A nanobody against Sulfurisphaera tokodaii elongation factor 1-beta

The starting design was a 117-residue nanobody that could not be placed with confidence on its target, elongation factor 1-beta from Sulfurisphaera tokodaii. All structures and outcomes here were computed, with a predicted interface deciding each comparison in place of an assay.

Target sequence: MTDVLVVVKVFPESDEVNLDNLYEEIGKKLPAGYKLVRKETEPIAYGLKALIAYVQMPENVEGGTDTLEEIINSIQGVSHAEVVGITRLGF

Starting design: QLQLVESGGGLVQAGGSLRLSCTASGSAEFMGWFRQGPGKEREFVASILIIFESIYYVDSVKGRFTISRDNAKNTLYLQMNSLKSEDTAVYYCAAKLNAFDGRGGHWGKGTRVTVSS

Co-folded model of the target and the binder:
């Protein structure tokens, strides 16, 4: 089955949250078949940055990306996480 | 708008090689190859997410096919080695201008590859 690449924007609770550690925590909590493939950061405000996480996952997962958002929203230090993009790796 | 022109198809013996080319009329963030064999649905072969330089293949072609790109020429290549009769198909180039905006892709007219036993 064709996988999708999902772009998740993750807003930390404060500028004291270490985004590299947050990225590692996301990787630990992903279900089987999901793969964390890339991170970037994006400035939001004075000293505060969002984590941009790129997650490869199966396209045909029940509920689509909702499970991914729920998992990431549950992590300590996350204020909010939302899917901001998706593309099929096989088109 | 965006136009894609494939070339390089032909008749080749099993075990042989072909190189397909796809020239795009402009830039794209995601490009790939699909194929449609006789009586079959079109299937994914290989793609490159250009903005990350990430490459993906269907399992049946891994180790035999290589996707690559010449950015200066807006040209996507598919090097096909160790060809098998099941690789016989019309090969289509596809592209997305924006990788993540959810819109569908642009498609070429295809180039025919016939692998004889």
């Amino acid at each position: 089955m064709t996988d999708v690449l999902v772009v998740v924007k993750v807003f930390p609770e404060s500028d004291e949250v270490n985004l590299d550690n947050l990225y590692e925590e996301i990787g630990k909590k992903l279900p089987a078949g999901y793969k964390l493939v890339r991170k970037e950061t994006e400035p939001i405000a004075y000293g505060l940055k969002a984590l941009i996480a790129y997650v490869q996952m199966p396209e045909n997962v029940e509920g689509g990306t909702d499970t991914l958002e729920e998992i990431i929203n549950s992590i300590q230090g996350v204020s909010h996480a939302e899917v901001v993009g998706i593309t099929r790796l096989g088109f | 708008q965006l136009q894609l022109v494939e070339s390089g198809g032909g008749l080749v013996q099993a075990g042989g090689s072909l190189r397909l080319s796809c020239t795009a009329s402009g830039s794209a963030e995601f490009m790939g190859w699909f194929r449609q064999g006789p009586g079959k649905e079109r299937e994914f072969v290989a793609s490159i997410l250009i903005i990350f330089e990430s490459i993906y293949y269907v399992d049946s072609v891994k180790g035999r096919f290589t996707i690559s790109r010449d950015n200066a020429k807006n040209t996507l290549y598919l090097q096909m080695n160790s060809l098998k009769s099941e690789d016989t198909a019309v090969y289509y180039c596809a592209a997305k201008l924006n990788a993540f905006d959810g819109r569908g892709g642009h498609w070429g007219k295809g180039t025919r590859v016939t692998v004889s036993s």

Residues are numbered sequentially along each chain, not by an antibody scheme.

Design 1. Of the starting design and its F30M, F52I, K96R variant, the better predicted binder by far was the variant. Binder Met30, in CDR1, lay against target loop residues Leu89 and Phe91. Ile52, in CDR2, packed against target strand residues Arg38 and Tyr54, its backbone hydrogen-bonding to Arg38. Arg96, in CDR3, hydrogen-bonded to target Thr87 and rested on Phe91. Their separate contributions were unresolved, and all three were carried forward.

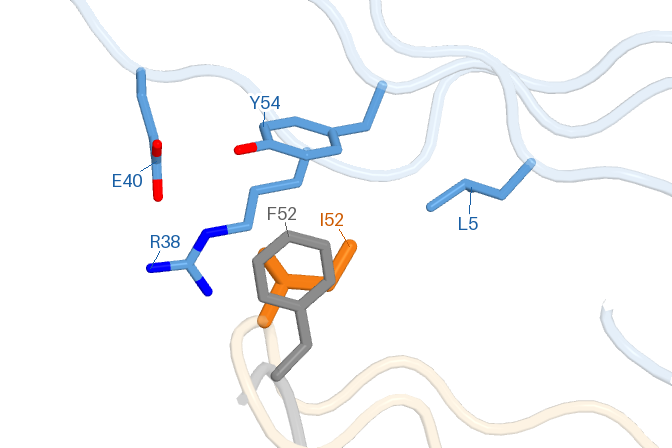
F52I near target Leu5, Arg38, Glu40 and Tyr54, with the old side chain gray, the new one orange and target residues blue. Each close-up shows one of several predicted models, with close polar atoms joined by dashes; the text counts only contacts that most of the models share.

Design 2. Introducing M31F and A99L brought a steep decline in predicted binding. Binder residue 31 still grazed target Phe91, and residue 99 kept its backbone hydrogen bond to Thr87. The pose shifted, however, perhaps to accommodate the larger side chains, and binder Phe44 left target Thr2, Leu89 and Gly90.

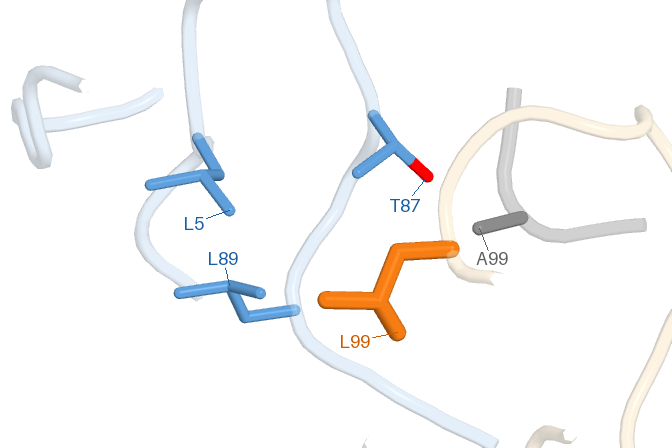
A99L near target Leu5, Thr87 and Leu89.

Design 3. Against the best design so far, L49V, I55T and G104W lost heavily on predicted binding. Binder residue 49 moved from target Leu5 to Leu89, residue 55 still had no lasting contact, and Trp104 reached target Phe91. In the altered pose, binder Met30 and Phe34 both lost that ring, apparently a poor exchange.

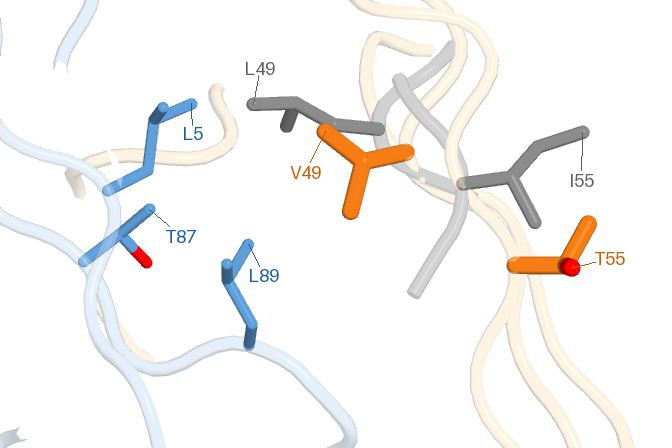
L49V and I55T with target Leu5, Thr87 and Leu89.

Design 4. Following I52D, the nanobody was predicted to bind far more weakly, and had no reliable pose. Aspartate might seem a natural partner for target Arg38, but it probably could not replace isoleucine's nonpolar packing against Arg38 and Tyr54.

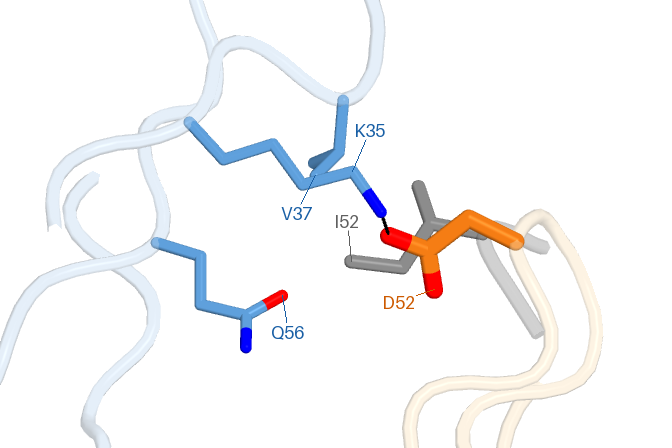
I52D with target Lys35, Val37 and Gln56, the old binder laid onto the new pose.

Design 5. Due to L49V and A99E, the modelled interaction was badly undermined. Binder Leu49 had touched target Leu5, and the Ala99 backbone had bonded to target Thr87; now no convincing placement emerged. The shorter side chain, the new charge or both could have been responsible.

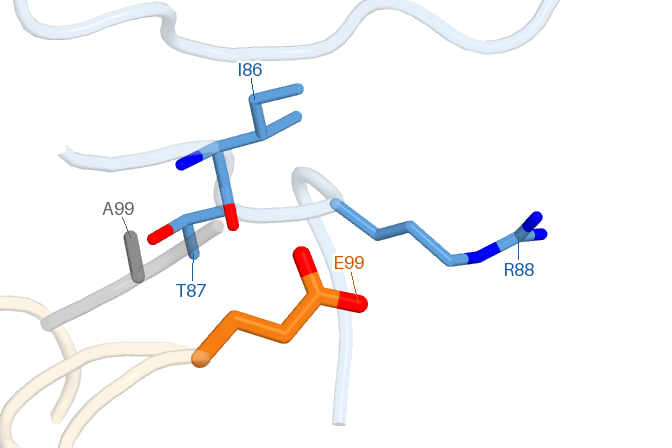
A99E with target Ile86, Thr87 and Arg88, the old binder laid onto the new pose.

Design 6. R96I in the binder was expected to lower affinity sharply, and the pose became uncertain. Arginine had both hydrogen-bonded to target Thr87 and packed against Phe91. An isoleucine side chain has less reach and cannot donate a hydrogen bond, which plausibly explained the loss.

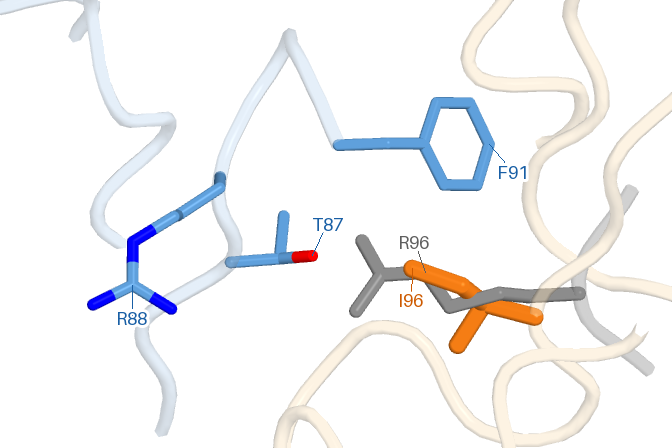
R96I with target Thr87, Arg88 and Phe91.

Design 7. Of the best design so far and its A94Y variant, the former was much the better predicted binder. Binder Ala94, at the base of CDR3, had sat against target Phe91, whereas the variant could not be placed reliably. Tyrosine probably filled space that the target's ring needed.

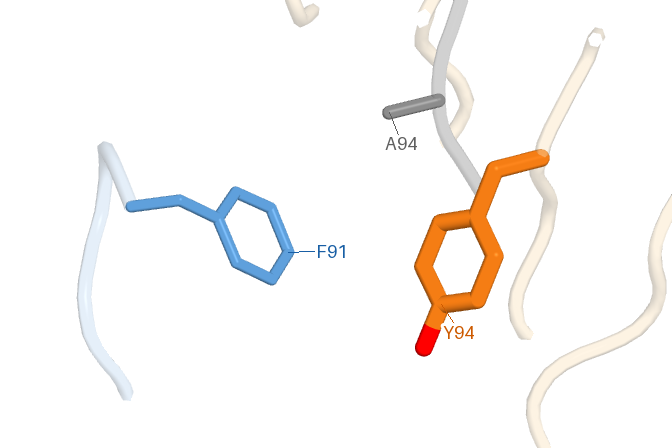
A94Y with target Phe91.

Design 8. Introducing M30S, S47D and R96I gave a large fall in predicted binding and no settled pose. The binder gave up the methionine that covered target Leu89 and Phe91, and the serine that hydrogen-bonded to the Leu89 backbone. Since R96I had been damaging alone, the other two could not be judged.

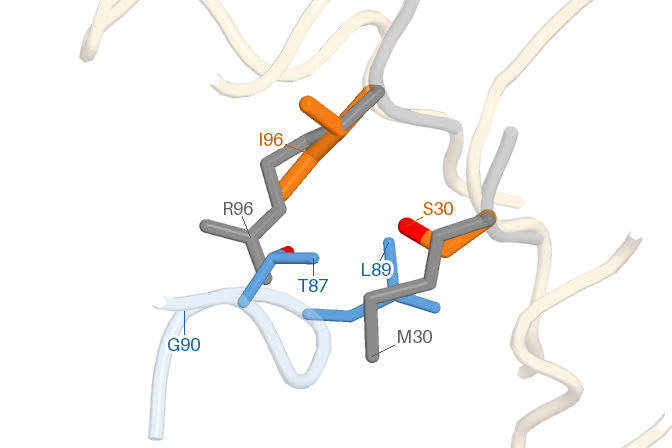
R96I and M30S with target Thr87, Leu89 and Gly90, the old binder laid onto the new pose.

Design 9. Against the best design so far, L49V with G102P lost on predicted binding. Binder Val49 still reached target Leu5, and residue 102 had no steady partner before or after. Despite some new contacts, binder Ile52 lost its backbone bond to target Arg38, binder Phe44 left target Thr2, and binder Tyr56 left target Gln56, which may have tipped the balance.

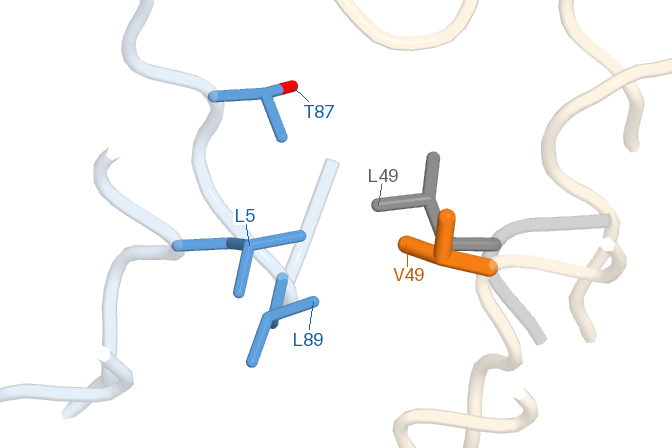
L49V near target Leu5, Thr87 and Leu89.

Design 10. Following L49V alone, the nanobody was predicted to bind much more weakly. Leucine had packed against target Leu5, while valine only brushed Leu5, Thr87 and Leu89. Every design containing Val49 fell behind, even the one that kept the Leu5 contact, so branching close to the backbone may have mattered as well as reach.

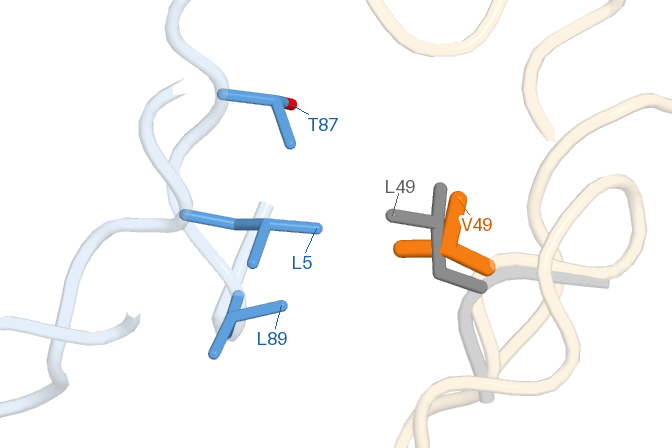
L49V with target Leu5, Thr87 and Leu89.

Design 11. Due to M31Y, Y56K and A94M, the computed interaction was greatly weakened. Binder Tyr56 had spanned target Thr2, Asp3, Gln56 and Leu89 and hydrogen-bonded to the Asp3 backbone; lysine kept only Leu89. The pose moved, although binder residues 31 and 94 stayed by target Phe91. Losing the broad aromatic ring at 56 was a plausible cause, but was not isolated.

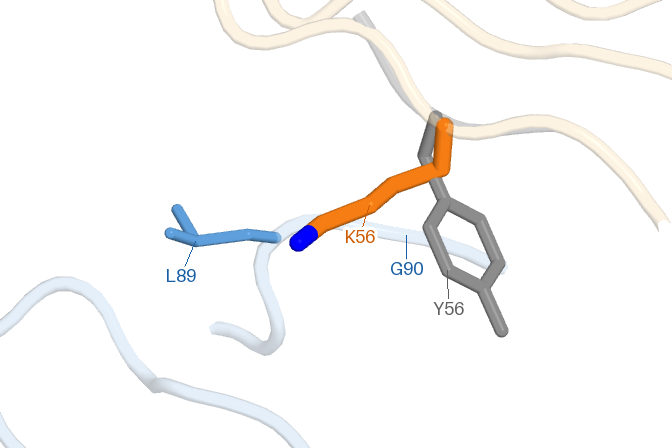
Y56K with target Leu89 and Gly90, the old binder laid onto the new pose.

Design 12. I52Y in the binder was expected to reduce affinity severely, and no dependable pose remained. With aspartate also disfavored, the surface formed by target Arg38 and Tyr54 appeared to prefer a compact aliphatic group to either an acid or a large ring.

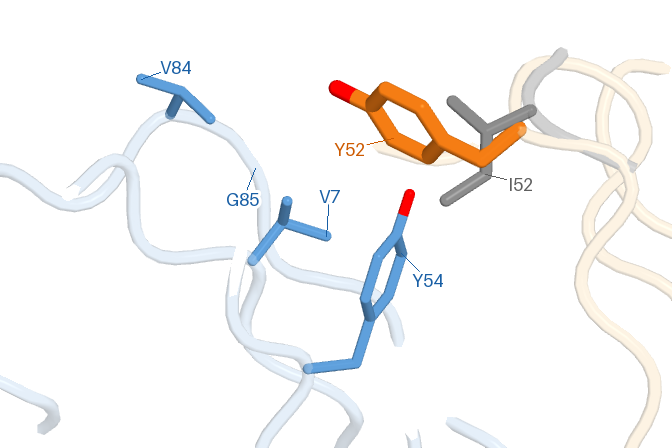
I52Y with target Val7, Tyr54, Val84 and Gly85, the old binder laid onto the new pose.

Design 13. Against the best design so far, I51R, S54F and G104W lost on predicted binding. Yet each gained contacts: Arg51 formed a salt bridge with target Glu40 and a hydrogen bond to target Tyr54, Phe54 covered target Leu5, Val37 and Leu89, and Trp104 bonded to the backbone of target Phe91. Binder Met30, however, left target Leu89 and Phe91, as in design 3. Both designs contained Trp104, suggesting that it disturbed this packing.

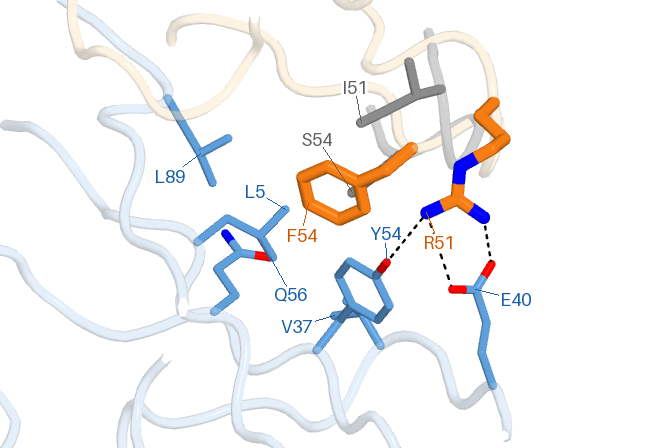
S54F and I51R with target Leu5, Val37, Glu40, Tyr54, Gln56 and Leu89.

Design 14. Introducing S47W, S54L and A99Q produced a large drop in predicted binding. Binder residue 47 traded its hydrogen bond to the target Leu89 backbone for packing along Leu89, Gly90 and Phe91. Binder Leu54 met target Leu89, and Gln99 engaged the target strand from Ile86 to Arg88. The nanobody shifted, with its Met30 losing target Phe91 and its Phe44 losing target Thr2 and Leu89, so the added bulk seemingly displaced more useful contacts.

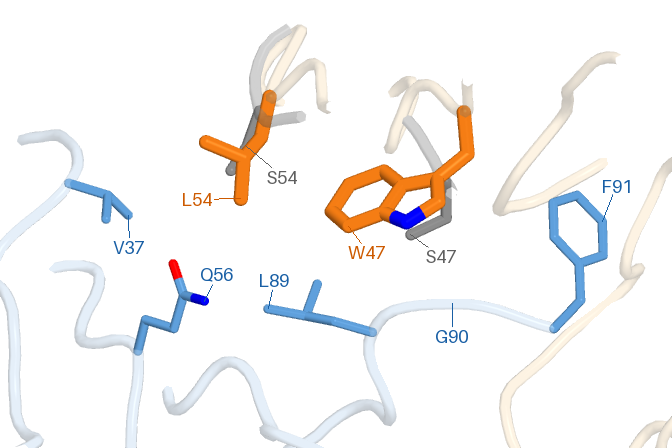
S47W and S54L with target Val37, Gln56, Leu89, Gly90 and Phe91.

Design 15. Following G32V, I52D and R96S, predicted binding was far weaker and the placement unreliable. Binder Gly32 had skimmed target Phe91, so valine may have crowded it. The already unfavorable I52D, or the loss of arginine's hold on target Thr87 and Phe91, could equally have accounted for the result.

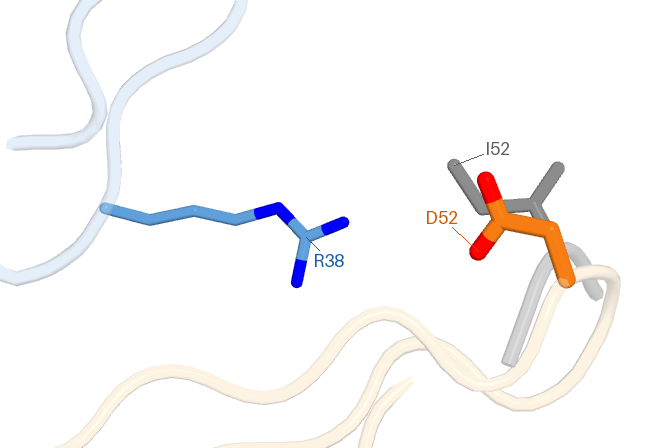
I52D with target Arg38, the old binder laid onto the new pose.

Design 16. Due to M30I, the modelled interaction was deeply undermined, leaving no clear pose. Both residues are nonpolar and similar in size, so the fit against target Leu89 and Phe91 probably depended on methionine's flexible, unbranched shape.

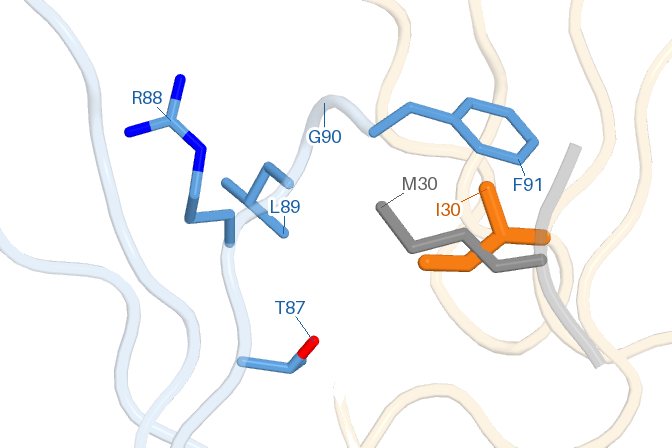
M30I with target Thr87, Arg88, Leu89, Gly90 and Phe91.

Design 17. S54F in the binder was expected to raise affinity, and it was carried forward. Serine had scarcely reached target Val37, whereas phenylalanine packed against both Val37 and Leu89. Covering these nonpolar side chains apparently outweighed two lost contacts, binder Leu49 with target Leu5 and binder Tyr56 with target Gln56.

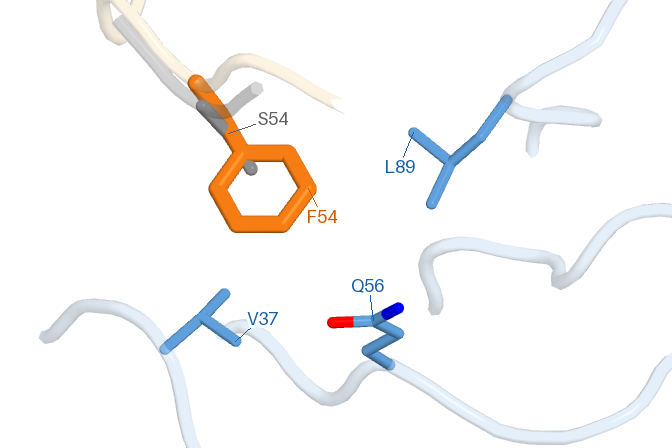
S54F near target Val37, Gln56 and Leu89.

Design 18. Of the best design so far, now design 17, and its G32A, Y56K, R96N variant, the former was by far the better predicted binder. The variant had no trustworthy pose. It lacked the tyrosine that covered target Thr2, Asp3 and Leu89 and the arginine that held Thr87 and Phe91, and it added a methyl where glycine had grazed Phe91. The effects could not be separated.

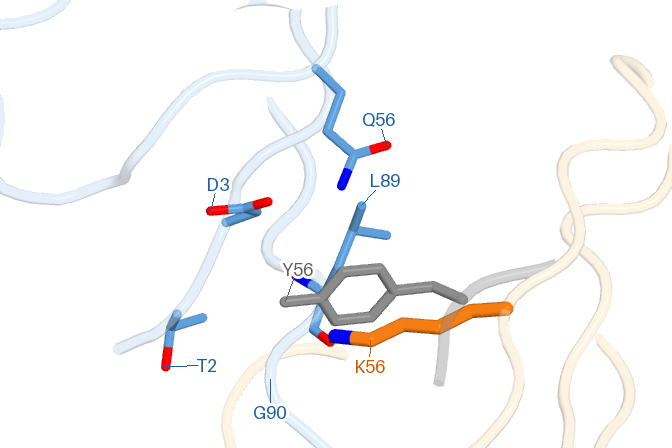
Y56K with target Thr2, Asp3, Gln56, Leu89 and Gly90.

Design 19. Introducing I51R and G102P improved predicted binding, and both were kept. Binder Ile51 had made no consistent contact; arginine formed a salt bridge with target Glu40 and a hydrogen bond to target Tyr54, despite the like charge of nearby Arg38. Binder Leu49 also regained target Leu5. Pro102 had no steady partner but may have helped indirectly, since design 9 had suffered less than design 10.

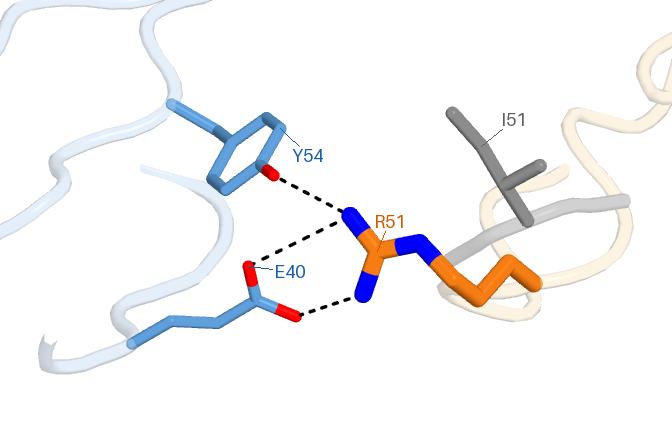
I51R near target Glu40 and Tyr54.

Design 19 was the best overall. It carried F30M, I51R, F52I, S54F, K96R and G102P, had a confidently modelled interface, and was predicted to bind far better than the start.

Final design: QLQLVESGGGLVQAGGSLRLSCTASGSAEMMGWFRQGPGKEREFVASILIRIEFIYYVDSVKGRFTISRDNAKNTLYLQMNSLKSEDTAVYYCAARLNAFDPRGGHWGKGTRVTVSS

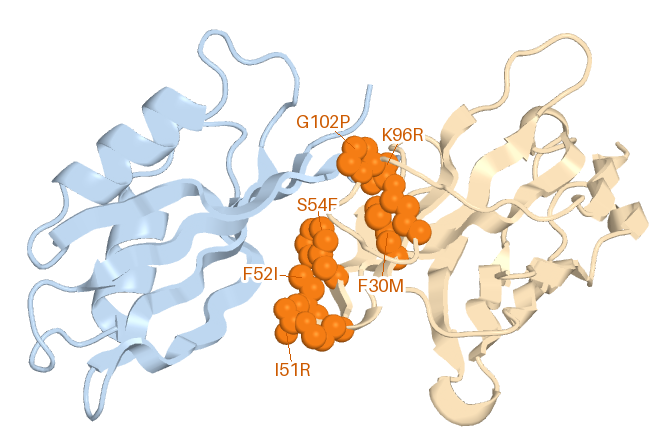
The final complex, with the target pale blue, the binder pale orange and side chains that differ from the start as orange spheres.

The predictions favored a binder that enclosed the target's terminal Leu89, Gly90 and Phe91. This involved a flexible Met30, aromatic Phe34, Phe44 and Tyr56, a small Ala94, and hydrogen bonds from Ser47 to the target Leu89 backbone and from Arg96 to target Thr87. On the neighboring strands, they favored aliphatic Ile52 against target Arg38 and Tyr54, Leu49 on target Leu5, aromatic Phe54 between target Val37 and Leu89, and probably a positive Arg51 beside target Glu40. The binder's Ala99 backbone and Phe100 ring completed the interface around target Thr87.

The predictions argued against beta-branched replacements at binder positions 30, 49 and 96, an acid or large ring at 52, and bulk at 94. Lys56, Trp47 and Trp104 were also suspect, though tried only in combinations. New contacts were not favored when they came at the cost of Met30's packing on the target's terminal loop.